# Side-chain replacements in a minibinder against an Xcc1710-like domain

The binder covers a mostly helical patch on an Xcc1710-like domain-containing protein from Gammaproteobacteria. One target helix presents threonine, leucine, tyrosine and glutamate side chains, flanked by a loop and part of another helix.

Target sequence: MKLNIDSSSARYIINAYETGRITVNNQVYSQSLIVTSDQLINQWEPARVEQIDATHILYLVELNPEIILLGTGKTLQFPHPELISIAMQQGIGFEVMDTGSACRTYNILSAEDRNIAAALIML

Starting binder, 73 residues: DNNSPFWRQLVELVYRRWAPRMPLLGEYYEKILEKLGEMPAARRKEALEEMVEALLEGSEEAMERFLRKFILQ

Here is the predicted structure of the unmutated complex.
């Protein structure tokens, strides 16, 4: 049975998440990654929220999403507000949540063909 | 490319979006890549942060200042 095919046109669907491990299109990843409806980028550098800097946010902005979903790991952790402002000043929504919530939100929004970039920290 | 280092992917994305609107970026694109690749990681991080600031400001003068400091030594 092909889960989510009838309800989603996204190329990348998040199948499962647990701390330190995420499954996307039946492949397991253990490092920070970016998922959009048509891209998976498995070399996103920050392993923790405090390692995020302006270059990491600009990278997400240049993917031209409607909304950036930042998954902060097991628990919610807010990045420095100046970093959020980078995206907001470009007219891009920026939502911060734990990674489990980000995965669920990504699947819902991508199924509605929204242009989402989920930046997911695993721990 | 997913096999390229992060900094190179960032510069390529920036070029595609900004070069039509920022002629200095387009003119010096290959030199920027060359010089960033030659730099030690700590200096490259500093250069990338200043490049980001210049792009967000959106001015040719900010981009020129970045170029002089890091690229056109």
């Amino acid at each position: 049975m092909k889960l989510n095919i009838d309800s989603s046109s996204a190329r990348y669907i998040i199948n499962a998440y647990e701390t330190g491990r995420i499954t996307v299109n039946n492949q397991v990843y253990s490092q920070s990654l970016i998922v959009t409806s048509d891209q998976l980028i498995n070399q996103w550098e920050p392993a923790r929220v405090e390692q995020i800097d302006a270059t990491h946010i600009l990278y997400l902005v240049e993917l031209n999403p409607e909304i950036i979903l930042l998954g902060t790991g097991k628990t919610l952790q807010f990045p420095h507000p100046e970093l959020i402002s980078i995206a907001m000043q470009q007219g891009i929504g920026f939502e911060v949540m734990d990674t489990g919530s980000a995965c669920r939100t990504y699947n819902i929004l991508s199924a509605e063909d929204r242009n989402i970039a989920a930046a997911l920290i695993m721990l | 490319d997913n096999n390229s280092p992060f900094w190179r992917q960032l510069v390529e994305l920036v070029y595609r979006r900004w070069a039509p609107r920022m002629p200095l970026l387009g003119e010096y694109y290959e030199k920027i890549l060359e010089k960033l690749g030659e730099m030690p990681a700590a200096r490259r991080k500093e250069a990338l942060e200043e490049m980001v600031e210049a792009l967000l400001e959106g001015s040719e003068e900010a981009m020129e200042r970045f170029l002089r400091k890091f690229i056109l030594q």

The binder's first helix lies across target Thr55, Tyr59 and Glu62, while its third helix meets target Asp53, Leu58 and Ile86. Each design is made from, and compared with, the best one so far, called the parent sequence. All structures and effects here are computed rather than measured, and real binding may differ.

## Design 1: F6L, L10H, L55V

The predicted effect of F6L, L10H and L55V is negative. In the parent sequence, binder Phe6 and Leu10 both rest against target Thr55 and Tyr59, while binder Leu55 grazes target Leu58. The variant cannot be placed reliably on the target. Losing an aromatic ring and adding polarity nearby may spoil the packing, but the replacements cannot be judged separately.

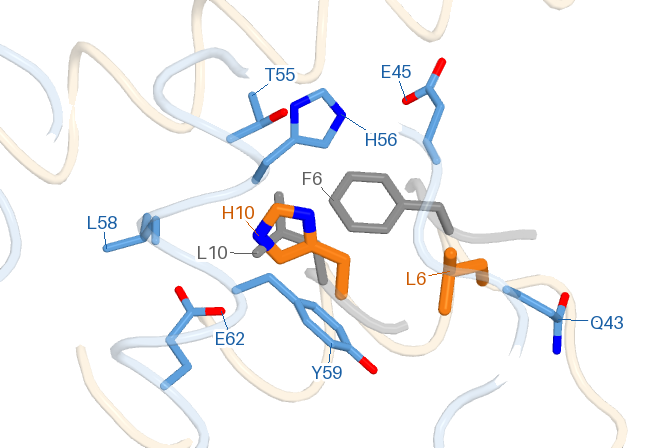
F6L and L10H near target Thr55, His56 and Tyr59, with old side chains in gray, new ones in orange and target residues in blue. The close-ups each come from a single predicted structure, whose polar contacts are dashed; the description keeps to bonds found in a majority of the models.

## Design 2: E49R

E49R is predicted to stabilize the complex greatly. Glu49, on the binder's third helix, puts a negative charge close to target Asp53. Arginine forms a salt bridge with that aspartate, so the gain probably comes from turning repulsion into attraction. Binder Asn2 loses its backbone hydrogen bond to target Gln43, and binder Arg17 its contact with target Asn64. E49R is carried forward.

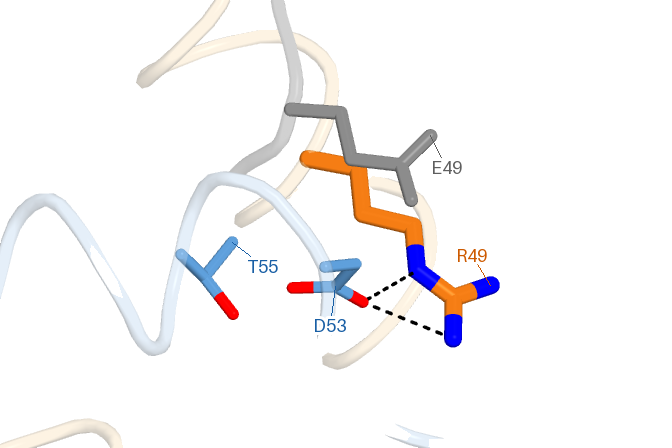
E49R beside target Asp53 and Thr55.

## Design 3: F6W, L13I, A42E

With F6W, L13I and A42E, predicted affinity increases. Binder Trp6 keeps the phenylalanine's contacts with target Glu45, Thr55 and His56, gives up Tyr59, and reaches Gln43 and Trp44 in the target loop. Binder Ile13 still touches target Tyr59 and Glu62 and adds Leu63. Binder position 42 makes no lasting contact either way, so broader packing by the first helix is the likelier explanation. All three replacements enter the parent sequence.

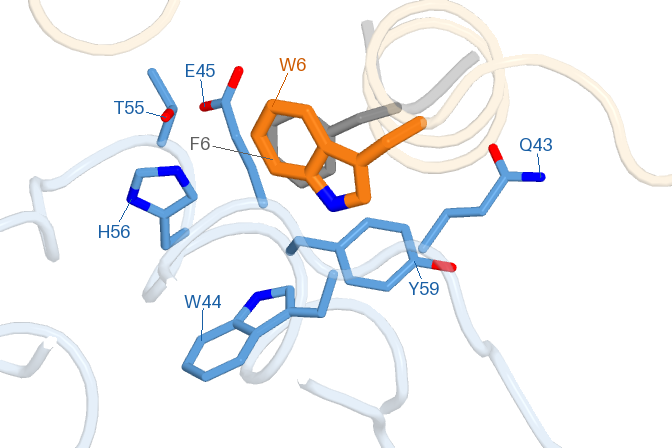
F6W among target Gln43, Trp44, Glu45, Thr55 and His56.

## Design 4: Q9A, I13R, P20K

The calculation strongly disfavors Q9A, I13R and P20K, and finds no dependable binding arrangement. Alanine cannot make the hydrogen bond from binder Gln9 to target Tyr59. Arginine brings a long, charged chain to where binder Ile13 nestles against target Tyr59, Glu62 and Leu63. Either could matter, whereas binder Pro20 has no steady contact to lose.

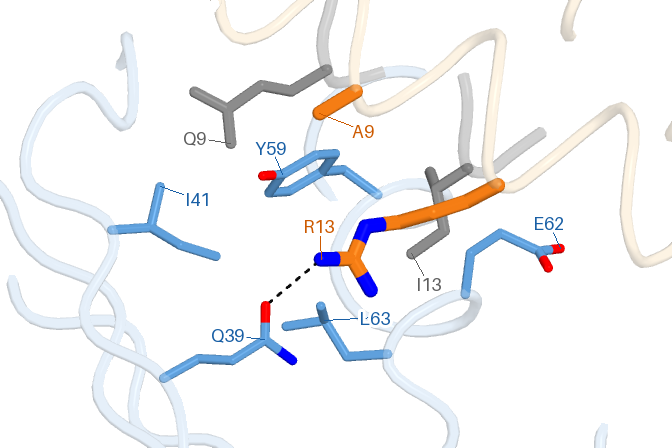
I13R and Q9A near target Tyr59, Glu62 and Leu63.

## Design 5: R17M

R17M is predicted to be very harmful. In the parent sequence, binder Arg17 lies against target Glu62 and Asn64 and forms a salt bridge with the glutamate. Methionine is also long and flexible but has no charge, and the binder's placement becomes uncertain. This suggests that arginine's polar tip matters here.

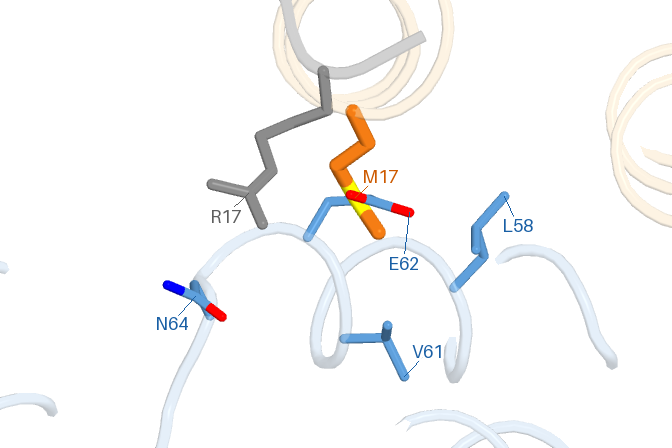
R17M overlaid on the parent complex, near target Glu62 and Asn64.

## Design 6: V52N

Predicted affinity decreases sharply with V52N. Binder Val52, on the third helix, fits against target Ala54, Thr55 and Leu58, while the variant has no well-defined docking position. Asparagine is similar in size, but its amide needs hydrogen-bond partners that this largely nonpolar spot probably cannot supply.

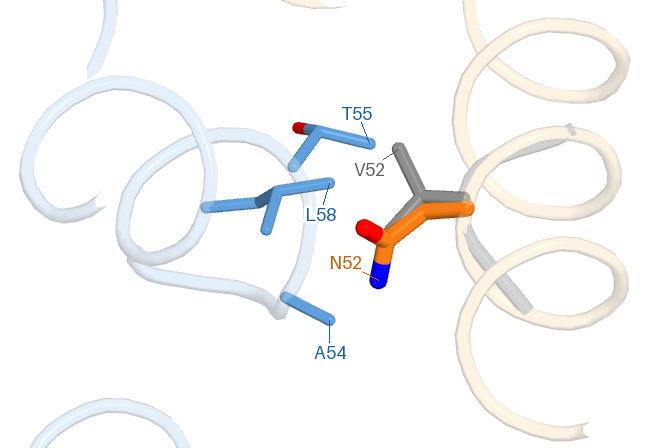
V52N overlaid on the parent complex, beside target Ala54, Thr55 and Leu58.

## Design 7: Q9I, R17H, W18R, V52N

Together, Q9I, R17H, W18R and V52N have a strongly negative predicted effect, and no reliable complex emerges. They alter the binder's hydrogen bond to target Tyr59 (from Gln9), its salt bridge and hydrogen bond to target Glu62 (from Arg17 and Trp18), and the packing of binder Val52. Since V52N is strongly disfavored alone, this design says little about the other three.

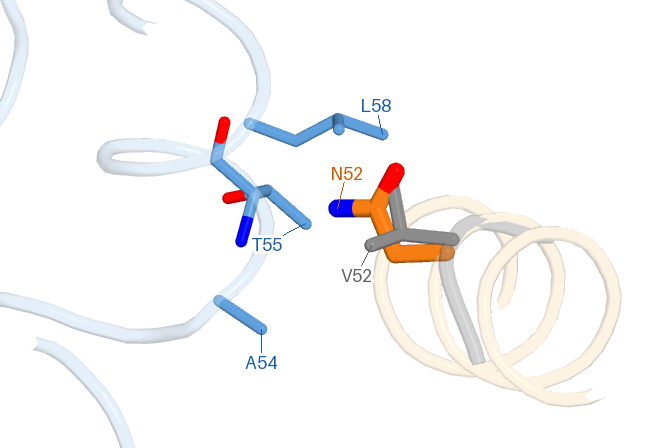
V52N from this combination, overlaid on the parent complex near target Ala54, Thr55 and Leu58.

## Design 8: L10M, W18K, L55V

L10M, W18K and L55V are predicted to destabilize the complex substantially. Binder Met10 keeps target Thr55 and Tyr59 and adds Leu58, which binder Val14 and Val55 also press against. Binder Lys18 makes a salt bridge to target Glu62 in place of tryptophan's hydrogen bond. Meanwhile, binder Trp6 leaves target Gln43, and binder Gln9 loses its bond to target Tyr59. These mixed changes do not explain so large a drop.

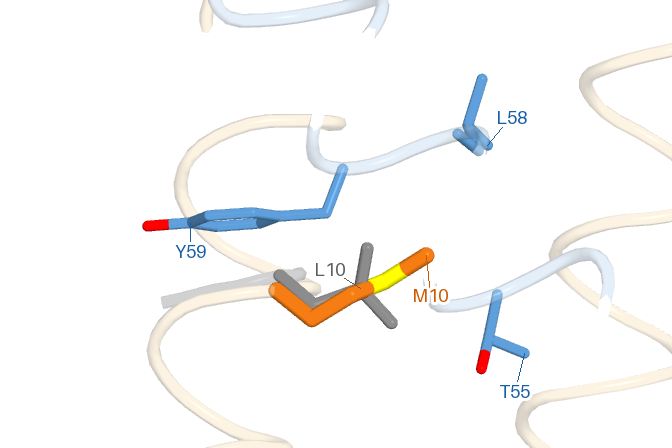
L10M beside target Thr55, Leu58 and Tyr59.

## Design 9: D1S, I13H, W18R, K69E

The combination of D1S, I13H, W18R and K69E is favored by the calculation. Binder His13 retains isoleucine's packing against target Tyr59, Glu62 and Leu63 and adds a hydrogen bond to the Tyr59 backbone. Binder Arg18 lies along target Glu62, exchanging a hydrogen bond for a salt bridge. Binder Ser1 and Glu69 make no persistent contact.

Elsewhere, binder Trp6 gains a hydrogen bond to target Thr55, and binder Leu56 reaches target Leu58. The links from binder Trp6, Gln9 and Arg49 to target Gln43, Tyr59 and Asp53, respectively, disappear. The new polar contacts plausibly outweigh these losses, though no replacement is isolated. All four are carried forward.

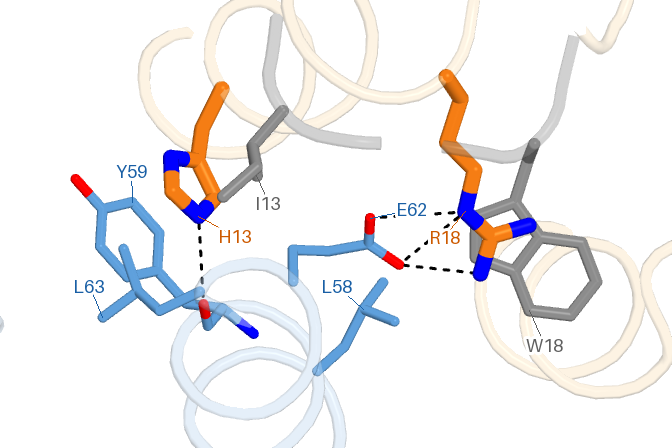
I13H and W18R near target Tyr59, Glu62 and Leu63.

## Design 10: L55R

L55R is predicted to be harmful. At binder position 55, arginine keeps leucine's contact with target Leu58 and adds a salt bridge to target Glu62. Binder Val14 gains contact with Leu58 as binder Leu56 loses it. With binder Arg17 and Arg18 already at that glutamate, another positive charge may add too little to repay the loss of a nonpolar side chain.

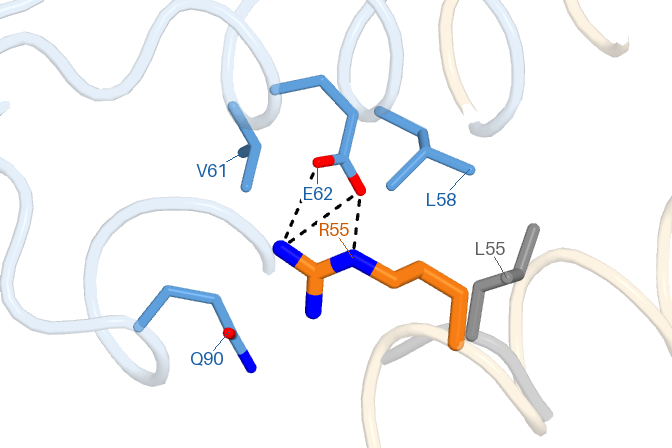
L55R among target Leu58, Val61, Glu62 and Gln90.

## Design 11: Q9N, L10F, H13Q, V14L

Q9N, L10F, H13Q and V14L, all on the binder's first helix, greatly decrease predicted affinity and leave the binding mode unresolved. Binder Gln9 and Val14 only brush the target in the parent sequence, whereas Leu10 and His13 sit against target Tyr59. Phenylalanine may crowd this surface and glutamine may cover it poorly, but their shares are unknown.

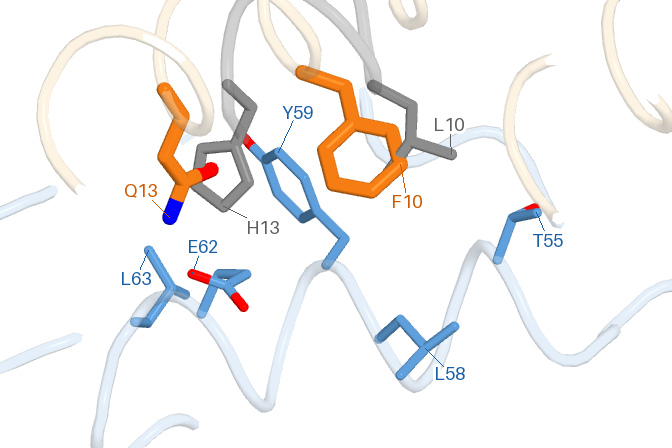
H13Q and L10F near target Thr55, Tyr59 and Glu62.

## Design 12: H13Q

On its own, H13Q is strongly disfavored by the calculation. Binder Gln13 still touches target Tyr59 and Glu62 but lacks histidine's backbone hydrogen bond and its contact with target Leu63. Binder Trp6 also loses its bond to target Thr55, and binder Leu56 leaves target Leu58, although binder Arg17 gains a salt bridge to target Glu62. The rigid ring probably combines packing and hydrogen bonding in a way the flexible amide cannot.

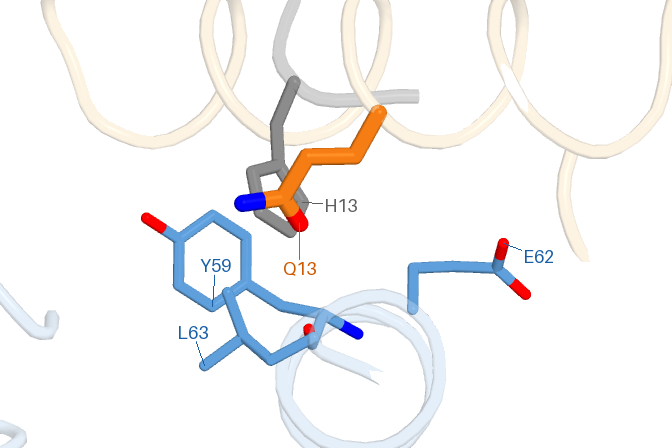
H13Q beside target Tyr59, Glu62 and Leu63.

## Design 13: W6K

The predicted effect of W6K is strongly negative. Binder Trp6 spans target Trp44, Glu45, Thr55, His56 and Tyr59 and hydrogen-bonds to Thr55. With lysine, no trustworthy placement is found. Its narrow chain presumably cannot replace the broad indole, even with an acidic target residue nearby.

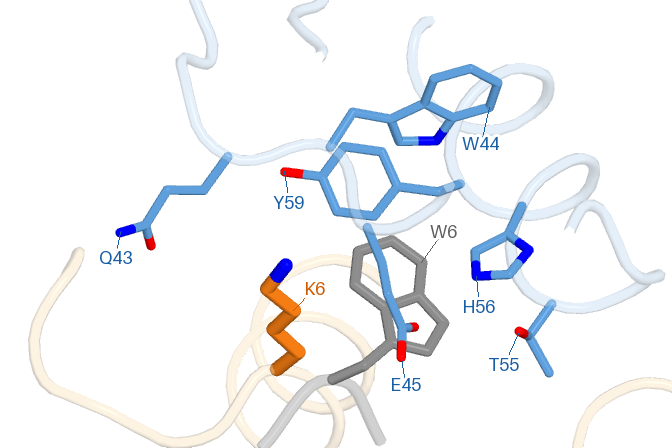
W6K among target Trp44, Glu45, Thr55, His56 and Tyr59.

## Design 14: L48A

L48A is predicted to destabilize the complex. Both leucine and alanine at binder position 48 merely skim target Thr55, so the contacts offer no explanation. Leucine may instead support the binder's own fold.

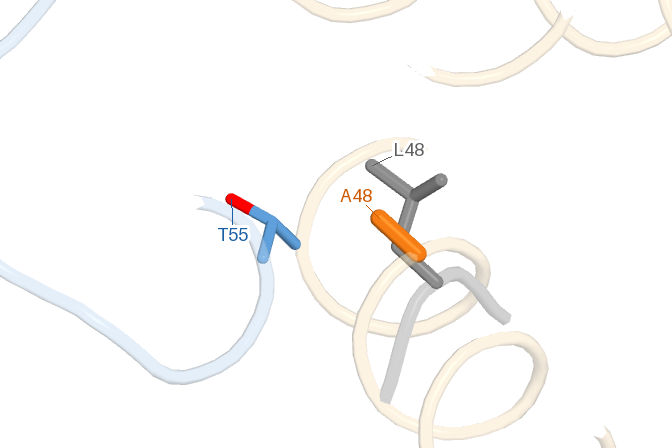
L48A near target Thr55.

## Design 15: W6Y, L10T, H13Y, L56N

W6Y, L10T, H13Y and L56N are predicted to be very harmful, with no convincing bound structure. The first three change the binder residues around target Tyr59. The fourth removes binder Leu56, which covers target Leu58, Ile86 and Gln90. Exchanging two leucines for polar residues while reshaping two rings probably disrupts packing on both helices.

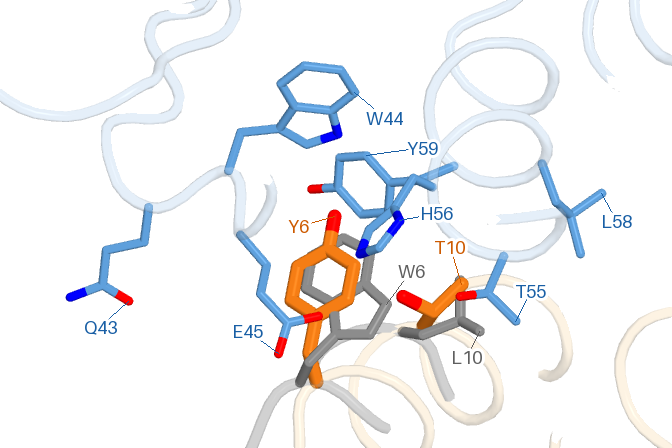
W6Y and L10T near target Trp44, Thr55 and Tyr59.

## Design 16: W6K, Q9N, H13W, V52L

Predicted affinity decreases steeply with W6K, Q9N, H13W and V52L, and the binder's position is uncertain. W6K alone could account for this. The larger residues at binder positions 13 and 52 might also crowd target Tyr59 and Leu58, while binder Gln9 has little contact to lose.

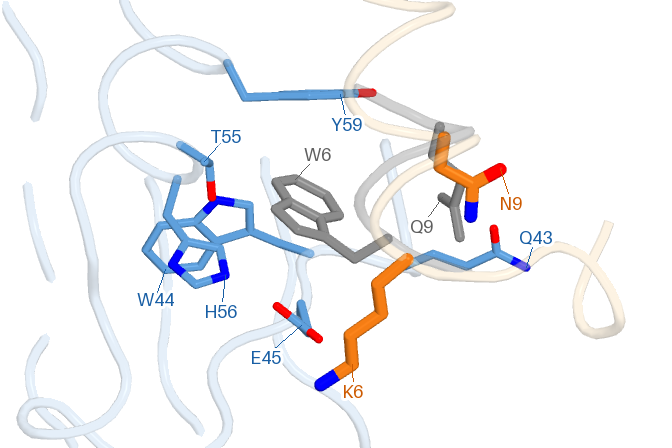
W6K and Q9N overlaid on the parent complex, near target Gln43, Trp44 and Tyr59.

## The resulting binder

Design 9 is the best overall, with a confidently modelled interface and a large predicted improvement over the start. It carries D1S, F6W, L13H, W18R, A42E, E49R and K69E.

Final sequence: SNNSPWWRQLVEHVYRRRAPRMPLLGEYYEKILEKLGEMPAERRKEALREMVEALLEGSEEAMERFLREFILQ

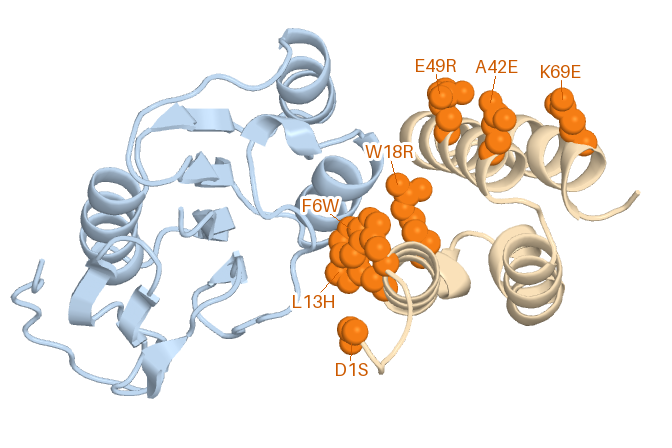
The whole final complex, with the target in pale blue, the binder in pale orange and side chains that differ from the start as orange spheres.

## What this target wants from a binder

On the binder's first helix, the predictions favor a broad aromatic residue, Trp6, between the target's loop and helix, with nonpolar Leu10 against target Thr55 and Tyr59. Binder His13 supplies both packing and a hydrogen bond to the target backbone, and binder Arg17 and Arg18 engage target Glu62. On the third helix, they favor nonpolar Val52, Leu55 and Leu56 around target Leu58, and leucine over alanine at position 48.

The predictions argue against a negative charge facing target Asp53. Arginine is preferred at binder position 49, although its salt bridge is absent from the final model. They also disfavor lysine at binder position 6, glutamine at 13, methionine at 17, asparagine at 52 and arginine at 55, where even an added salt bridge comes with lower predicted affinity.